The target is an HMA domain-containing protein from Bacteroidota.

Target sequence: MNTLKFKSNINCTGCLSKVTPVMNDEKAIQQWDVNLEHDDRTLTVETNDLSAEEVQKIVGKVGFKAQLIED

Starting antibody Fv, heavy and light chains each numbered sequentially from 1: VH: QVQLVQSGAEVKETGESLNISCKVSGNSSTDYLISWVRQMPGNGLEWMGRIFLGESFTNYRPSFQGHVTISADKSTSTAYLQWRSLKASDTAMYYCARDELIKLKRGGYNQALDIWGQGTMVTVSS VL: EIVMTQSPLTLPVTPGAPASISCRSSQSLLRGKENNLLDWYLQKPGQSPQLLIYLASTRFSGVPDRFSGSGSGTDFTLKISRVEAEDVGVYYCMQSNKPGDFGQGTRLEIK

Every structure and every effect on binding described here is inferred by computation; none has been observed in an experiment.

## Round 1: heavy R50K + Y109F

Problem. The starting design is the first running best. In its heavy CDR-H2, Arg50 lies against target Pro21 and forms a salt bridge with target Asp25. In heavy CDR-H3, Tyr109 packs against target Leu16, Thr20 and Trp32, while its backbone hydrogen-bonds to target Asn24. Would one anticipate the R50K + Y109F variant to bind the target less well than the running best?

Solution. Yes, weaker binding is predicted, and the running best stays as it was. Lys50 keeps the salt bridge but loses Pro21, and heavy Glu55 loses its salt bridge with target Lys18. Phe109 keeps all of Tyr109's listed contacts. The thinner contact around Pro21 and Lys18 may explain the drop, though the two swaps are not separated.

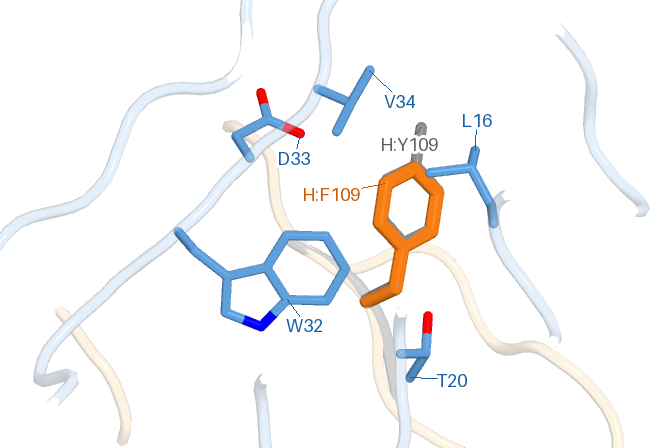
Close-up of heavy Y109F, with the old side chain in gray, the new one in orange and target residues Leu16, Thr20, Trp32, Asp33 and Val34 in blue. Only one of the repeated predictions is pictured each time, with dashes for its possible hydrogen bonds; the text follows the consensus of the predictions, so the two can differ.

## Round 2: heavy F57V + Q111M

Problem. Heavy Phe57, in CDR-H2, packs against target Val22 and Val62. Heavy Gln111, in CDR-H3, rests on target Thr20. Could you say, if it is no bother, whether F57V + Q111M is a favourable change for binding the target?

Solution. Neutral: predicted binding is about the same, so neither swap is carried forward. Val57 only grazes Val62, whereas Met111 still packs on Thr20 and adds target Ser17. A smaller side chain gives up greasy contact at one position while a flexible, greasier one gains some at the other, so the two effects may roughly cancel.

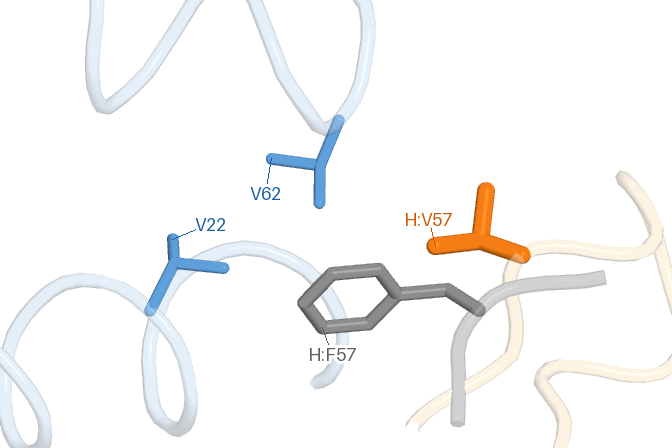
Close-up of heavy F57V beside target residues Val22 and Val62.

## Round 3: heavy E55T + light R31K

Problem. Heavy Glu55, in CDR-H2, forms a salt bridge with target Lys18. Light Arg31, in CDR-L1, packs on target Asn24 and hydrogen-bonds to it. Label the E55T + R31K variant as gain, loss or neutral with respect to predicted binding.

Solution. Loss, by prediction; the running best is unchanged. Thr55 has no steady partner on the target. Light Lys31 now hydrogen-bonds to the backbone of target Asn24 and Ile29. Elsewhere, heavy Asp31 leaves target Gly14, and the backbone hydrogen bond from heavy Gly107 to target Gln31 disappears. Uncharged threonine cannot replace glutamate's salt bridge with Lys18, which is a plausible part of the loss, but the light-chain swap may share the blame.

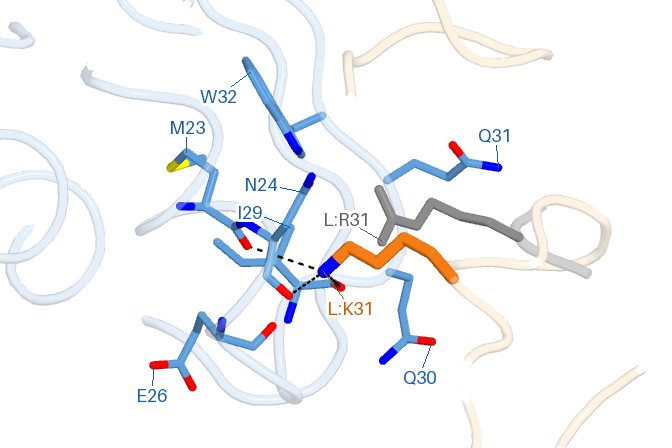
Close-up of light R31K near target residues Met23, Asn24, Glu26, Ile29, Gln30, Gln31 and Trp32.

## Round 4: heavy Y109W + N110T

Problem. Both swaps fall in heavy CDR-H3. Tyr109 packs on target Leu16, Thr20 and Trp32, with a backbone hydrogen bond to target Asn24. Its neighbour Asn110 also hydrogen-bonds to Asn24. What is the predicted verdict on Y109W + N110T?

Solution. Neutral: binding is predicted to be about the same, and the running best stands. Trp109 leaves Thr20 but keeps Leu16, Trp32 and the backbone bond, and adds hydrogen bonds to target Asp33 and to the backbone of target Val34. Thr110 barely reaches Thr20 and Asn24. The larger aromatic side chain's new bonds may make up for the one lost at position 110.

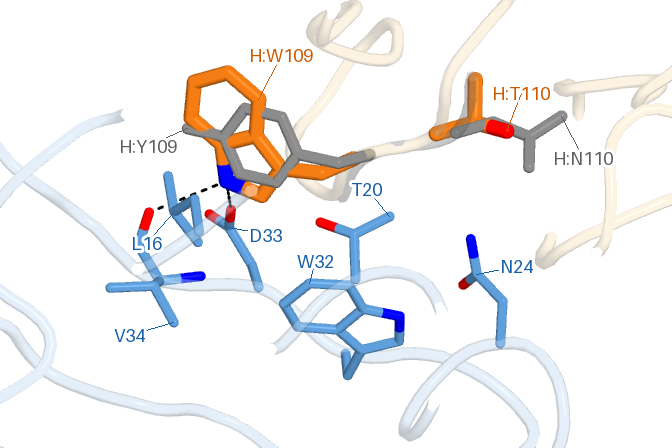
Close-up of heavy Y109W + N110T with target residues Leu16, Thr20, Asn24, Trp32, Asp33 and Val34.

## Round 5: heavy G108P

Problem. Heavy Gly108, in CDR-H3, has no side chain to offer. Its backbone does the work, hydrogen-bonding to the backbone of target Trp32 and to target Asp33. Does G108P disrupt the binder's predicted association with the target?

Solution. Yes, the association is predicted to weaken, so glycine stays in the running best. Pro108 makes only slight contact with target Asn24 and Trp32, both backbone bonds are gone, and the whole pose shifts. Heavy Arg50 loses target Pro21, among other changes. Proline's ring stiffens the backbone, which probably suits a position that holds on through its backbone rather poorly.

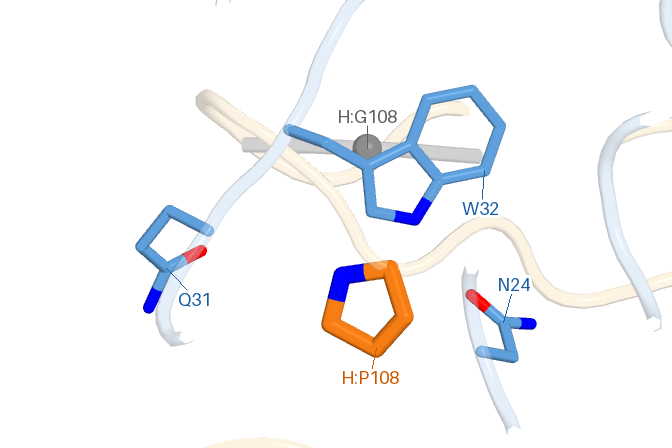
Close-up of heavy G108P, the old binder laid onto the new pose, with target residues Asn24, Gln31 and Trp32.

## Round 6: heavy D31G + Y109F

Problem. Heavy Asp31, in CDR-H1, packs against target Gly14. Heavy Tyr109 again packs on target Leu16, Thr20 and Trp32, with its backbone bonded to target Asn24. Does D31G + Y109F hurt the binder's predicted binding?

Solution. Yes, it is predicted to hurt, and neither swap is kept. Gly31 finds no steady contact. Phe109 keeps Leu16 only, and its backbone now bonds to Thr20, in a different overall pose. Glycine has no side chain with which to hold Asp31's place, which may loosen this edge, but the pair leaves the cause unsettled.

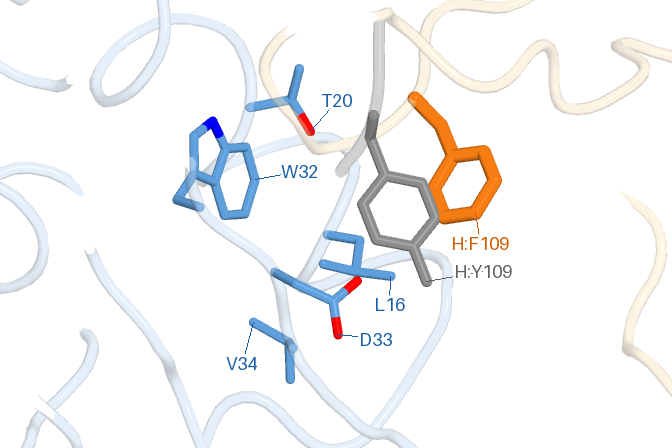
Close-up of heavy Y109F with target residues Leu16, Thr20, Trp32, Asp33 and Val34.

## Round 7: heavy L101F + G107A

Problem. In heavy CDR-H3, Leu101 packs on target Leu16 and Thr20, and Gly107 makes a backbone hydrogen bond to target Gln31. Would one anticipate the L101F + G107A variant to bind less well than the running best?

Solution. Yes, far weaker binding is predicted; the running best is untouched. The model cannot place this variant dependably, so there are no new contacts to interpret. Phenylalanine is bulkier than leucine and may not fit the same space, but G107A could equally be responsible.

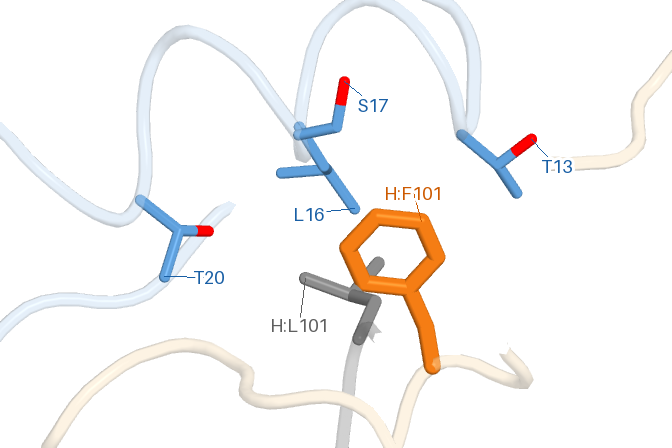
Close-up of heavy L101F with target residues Thr13, Leu16, Ser17 and Thr20.

## Round 8: heavy G107E + N110D

Problem. Heavy Gly107 offers its backbone to target Gln31, and heavy Asn110 hydrogen-bonds to target Asn24. Both swaps introduce an acid. Is G107E + N110D, may one ask, a favourable change for binding the target?

Solution. No, it is unfavourable, with a large predicted loss, and the running best remains. Glu107 does hydrogen-bond to Gln31 and pack on it, but Asp110 hardly reaches Asn24. New negative charge close to the target's own acidic Asp33 is a likely problem, though the swaps cannot be told apart.

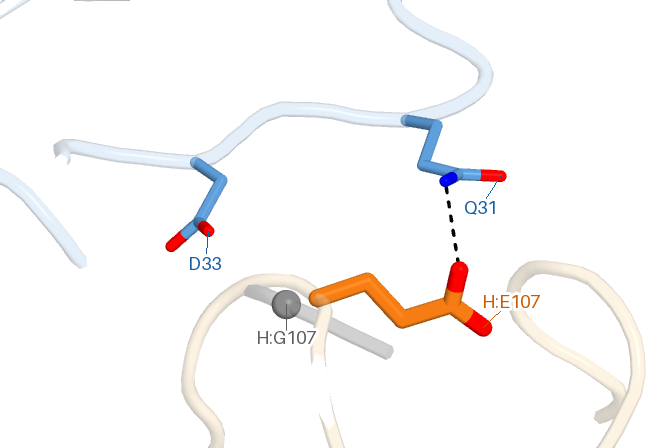
Close-up of heavy G107E with target residues Gln31 and Asp33.

## Round 9: heavy G108L + light R31Q

Problem. Heavy Gly108 makes its two backbone hydrogen bonds, to target Trp32 and Asp33. Light Arg31 packs on and hydrogen-bonds to target Asn24. Label the G108L + R31Q variant as gain, loss or neutral with respect to predicted binding.

Solution. Loss, and a large one by prediction, so both original residues stay. No trustworthy placement emerges, and the contacts therefore cannot explain the result. A bulky side chain where glycine had none may crowd the interface, but the light-chain swap is not ruled out.

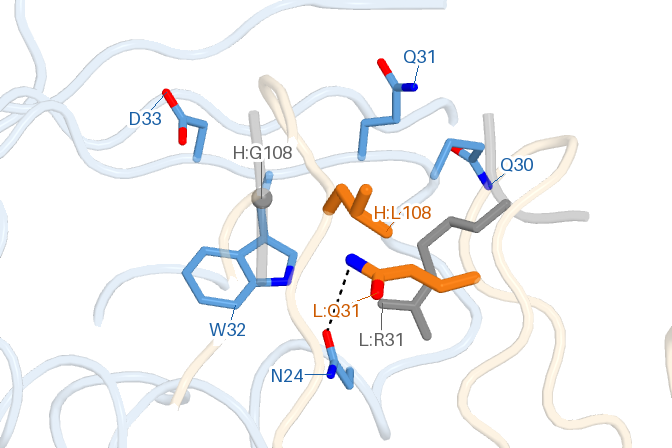
Close-up of light R31Q + heavy G108L with target residues Asn24, Gln30, Gln31, Trp32 and Asp33.

## Round 10: heavy F52Y + L101N

Problem. Heavy Phe52, in CDR-H2, packs on target Lys18. Heavy Leu101, in CDR-H3, packs on target Leu16 and Thr20. What is the predicted verdict on F52Y + L101N?

Solution. Detrimental, by prediction; the running best holds. Tyr52 moves to target Cys12 and Gly14, and Asn101 keeps only Leu16. The pose shifts, costing heavy Arg50 its contact with Pro21 and heavy Glu55 its salt bridge with Lys18. Polar asparagine is a poor match for greasy Leu16, a plausible contributor alongside the F52Y change.

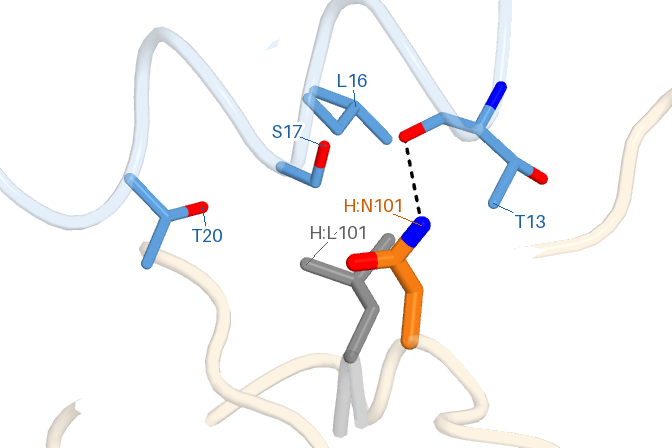
Close-up of heavy L101N with target residues Thr13, Leu16, Ser17 and Thr20.

## Round 11: heavy K103R

Problem. Heavy Lys103, in CDR-H3, forms a salt bridge with target Asp33. Does K103R disrupt the binder's predicted association with the target?

Solution. No, the association is predicted to improve, and K103R enters the running best. Arg103 keeps the salt bridge with Asp33, while heavy Asp31 loses its packing on target Gly14. The contact list does not explain the gain. Arginine's broader charged group may simply suit Asp33 better than lysine's.

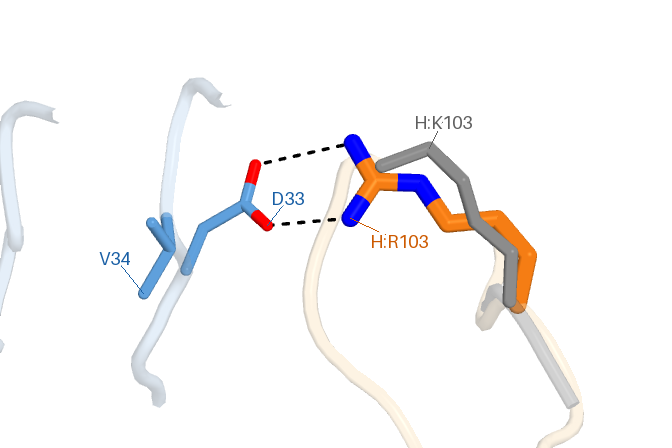
Close-up of heavy K103R with target residues Asp33 and Val34.

## Round 12: heavy L101Y

Problem. The running best now carries K103R. Its heavy Leu101 still packs on target Leu16 and Thr20. Does L101Y hurt the binder's predicted binding?

Solution. Yes, severely, according to the prediction, and leucine stays. Again the model finds no reliable placement, so no new contacts can be read. This swap stands alone, so the loss belongs to it: a large ring with a polar group probably does not fit where compact, greasy leucine does.

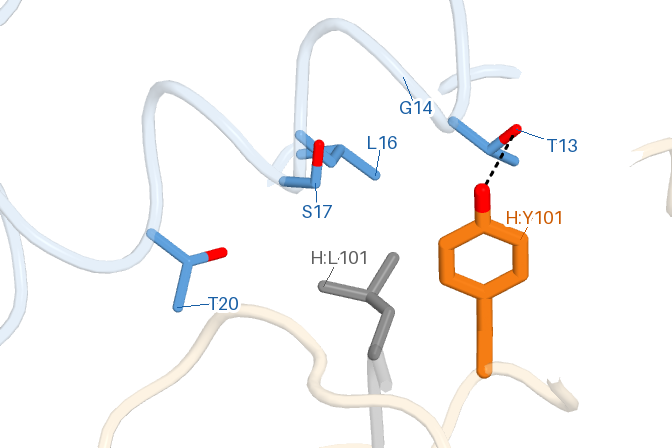
Close-up of heavy L101Y with target residues Thr13, Gly14, Leu16, Ser17 and Thr20.

## Round 13: light R31E

Problem. Light Arg31 packs on and hydrogen-bonds to target Asn24. The swap reverses its charge. Would one anticipate the R31E variant to bind less well than the running best?

Solution. Yes, weaker binding is predicted, and arginine is retained. Glu31 still packs on and hydrogen-bonds to Asn24, but the overall pose is different. Those local contacts do not account for the loss; the reversed charge, with target Glu26 nearby, may.

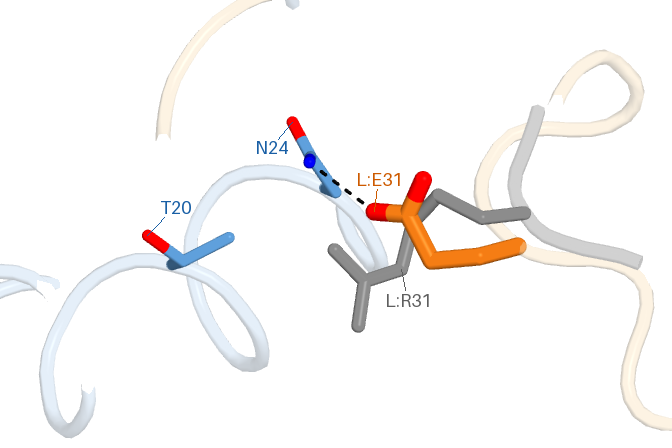
Close-up of light R31E, the old binder laid onto the new pose, with target residues Thr20 and Asn24.

## Round 14: heavy G107S + N110K

Problem. In the running best, heavy Gly107 only brushes target Gln31, Trp32 and Asp33, while heavy Asn110 hydrogen-bonds to target Asn24. Might one ask whether G107S + N110K is a favourable change for binding?

Solution. No, it is unfavourable, with a large predicted loss; the running best does not change. Ser107 gains a hydrogen bond to Gln31 and packs on Asp33, yet Lys110 barely meets Thr20 and Asn24. Losing the Asn24 bond may matter, but N110T lost it too, beside Y109W, without a predicted penalty. The contacts leave the size of this drop unexplained.

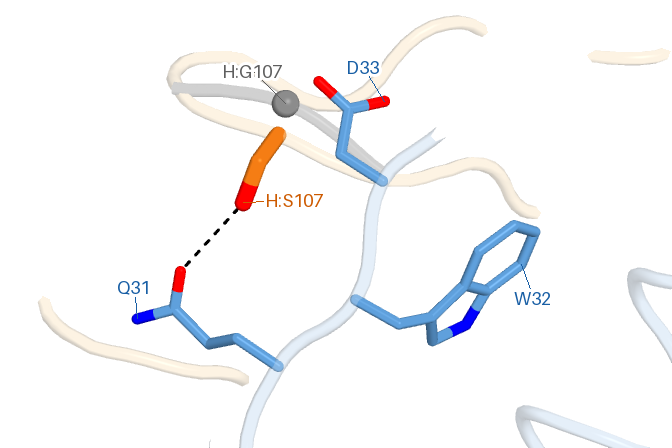
Close-up of heavy G107S with target residues Gln31, Trp32 and Asp33.

## Round 15: heavy F57Y + G107R

Problem. Heavy Phe57 packs on target Val22 and Val62, and heavy Gly107 still only brushes Gln31, Trp32 and Asp33. Label the F57Y + G107R variant as gain, loss or neutral with respect to predicted binding.

Solution. Gain, by prediction: both swaps join K103R in the running best. Tyr57 gives up Val62, keeps Val22 and hydrogen-bonds to target Asp25. Arg107 packs on Asp33 and forms a salt bridge with target Glu46. Elsewhere, heavy Asp31 pairs with Lys18 and heavy Phe52 reaches Pro21. Positive charge facing the target's acids is a likely source of the gain, though Tyr57 may contribute as well.

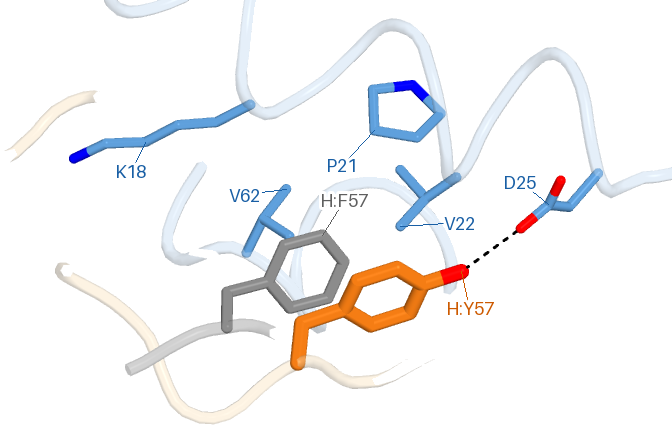
Close-up of heavy F57Y with target residues Lys18, Pro21, Val22, Asp25 and Val62.

## Round 16: heavy L33F + Q111L

Problem. Heavy Leu33, in CDR-H1, packs on target Pro21. Heavy Gln111, in CDR-H3, packs on target Thr20. What is the predicted verdict on L33F + Q111L?

Solution. Beneficial, by prediction, and both swaps are carried forward. Phe33 covers target Ser17, Lys18 and Pro21, and Leu111 turns to Pro21. Heavy Asp31 regains Gly14 but loses its salt bridge with Lys18, and Tyr57 leaves Val22. More greasy surface around Pro21 probably helps, with the credit shared between the two.

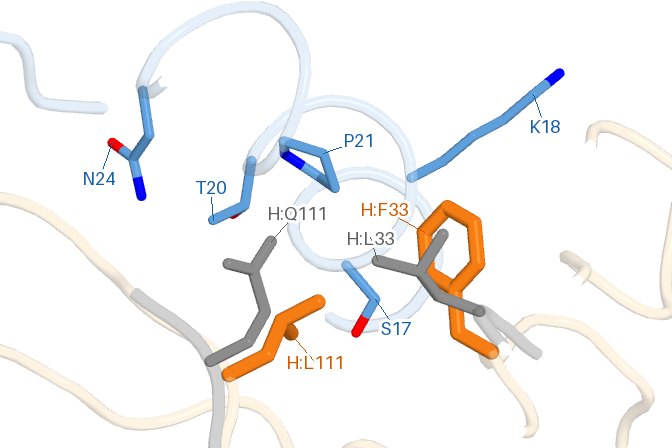
Close-up of heavy L33F + Q111L with target residues Ser17, Lys18, Thr20, Pro21 and Asn24.

## What this target wants from a binder

The overall best is the design that leaves Round 16, carrying heavy L33F, F57Y, K103R, G107R and Q111L. It is predicted to bind far better than the starting design.

Final antibody Fv, heavy and light chains: VH: QVQLVQSGAEVKETGESLNISCKVSGNSSTDYFISWVRQMPGNGLEWMGRIFLGESYTNYRPSFQGHVTISADKSTSTAYLQWRSLKASDTAMYYCARDELIRLKRRGYNLALDIWGQGTMVTVSS VL: EIVMTQSPLTLPVTPGAPASISCRSSQSLLRGKENNLLDWYLQKPGQSPQLLIYLASTRFSGVPDRFSGSGSGTDFTLKISRVEAEDVGVYYCMQSNKPGDFGQGTRLEIK

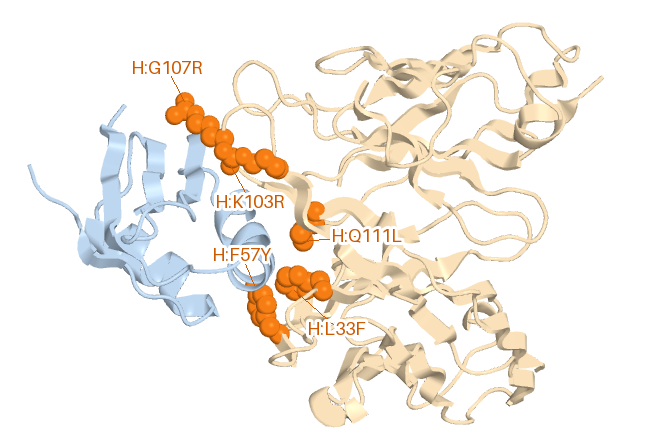
The whole final complex, target in pale blue and binder in pale orange, with the side chains that differ from the start shown as orange spheres.

The predictions favor greasy side chains over the target's helical stretch from Thr13 to Pro21. Heavy Leu101 sits on Thr13 and Leu16, and should stay leucine: tyrosine alone fails badly, while phenylalanine and asparagine fail in pairs. Heavy Phe33 and Leu111 meet at Pro21, though they were tested only together.

Charge should oppose charge. Heavy Arg103 faces Asp33, and is favored over lysine by a swap tested alone. Heavy Arg107 reaches Glu46; glutamate, serine and alanine there all appear in much weaker pairs, so arginine is the best-supported choice, if not an isolated one. Heavy Glu55 answers Lys18, and losing it coincides with weaker predicted binding.

Heavy Gly108 is best left as glycine, since its backbone holds Trp32 and Asp33; proline alone weakens the prediction. Around Asn24, light Arg31 is worth keeping, as glutamate alone is worse. Heavy Asn110 is a cautious keep: aspartate and lysine fall in much weaker pairs, but threonine beside Trp109 is neutral. Heavy position 109 favors a large aromatic, with tyrosine the safe choice and tryptophan tolerated in that same pair.

Above all, the predictions advise against bulk at heavy 101 or 108, and against added negative charge near Asp33.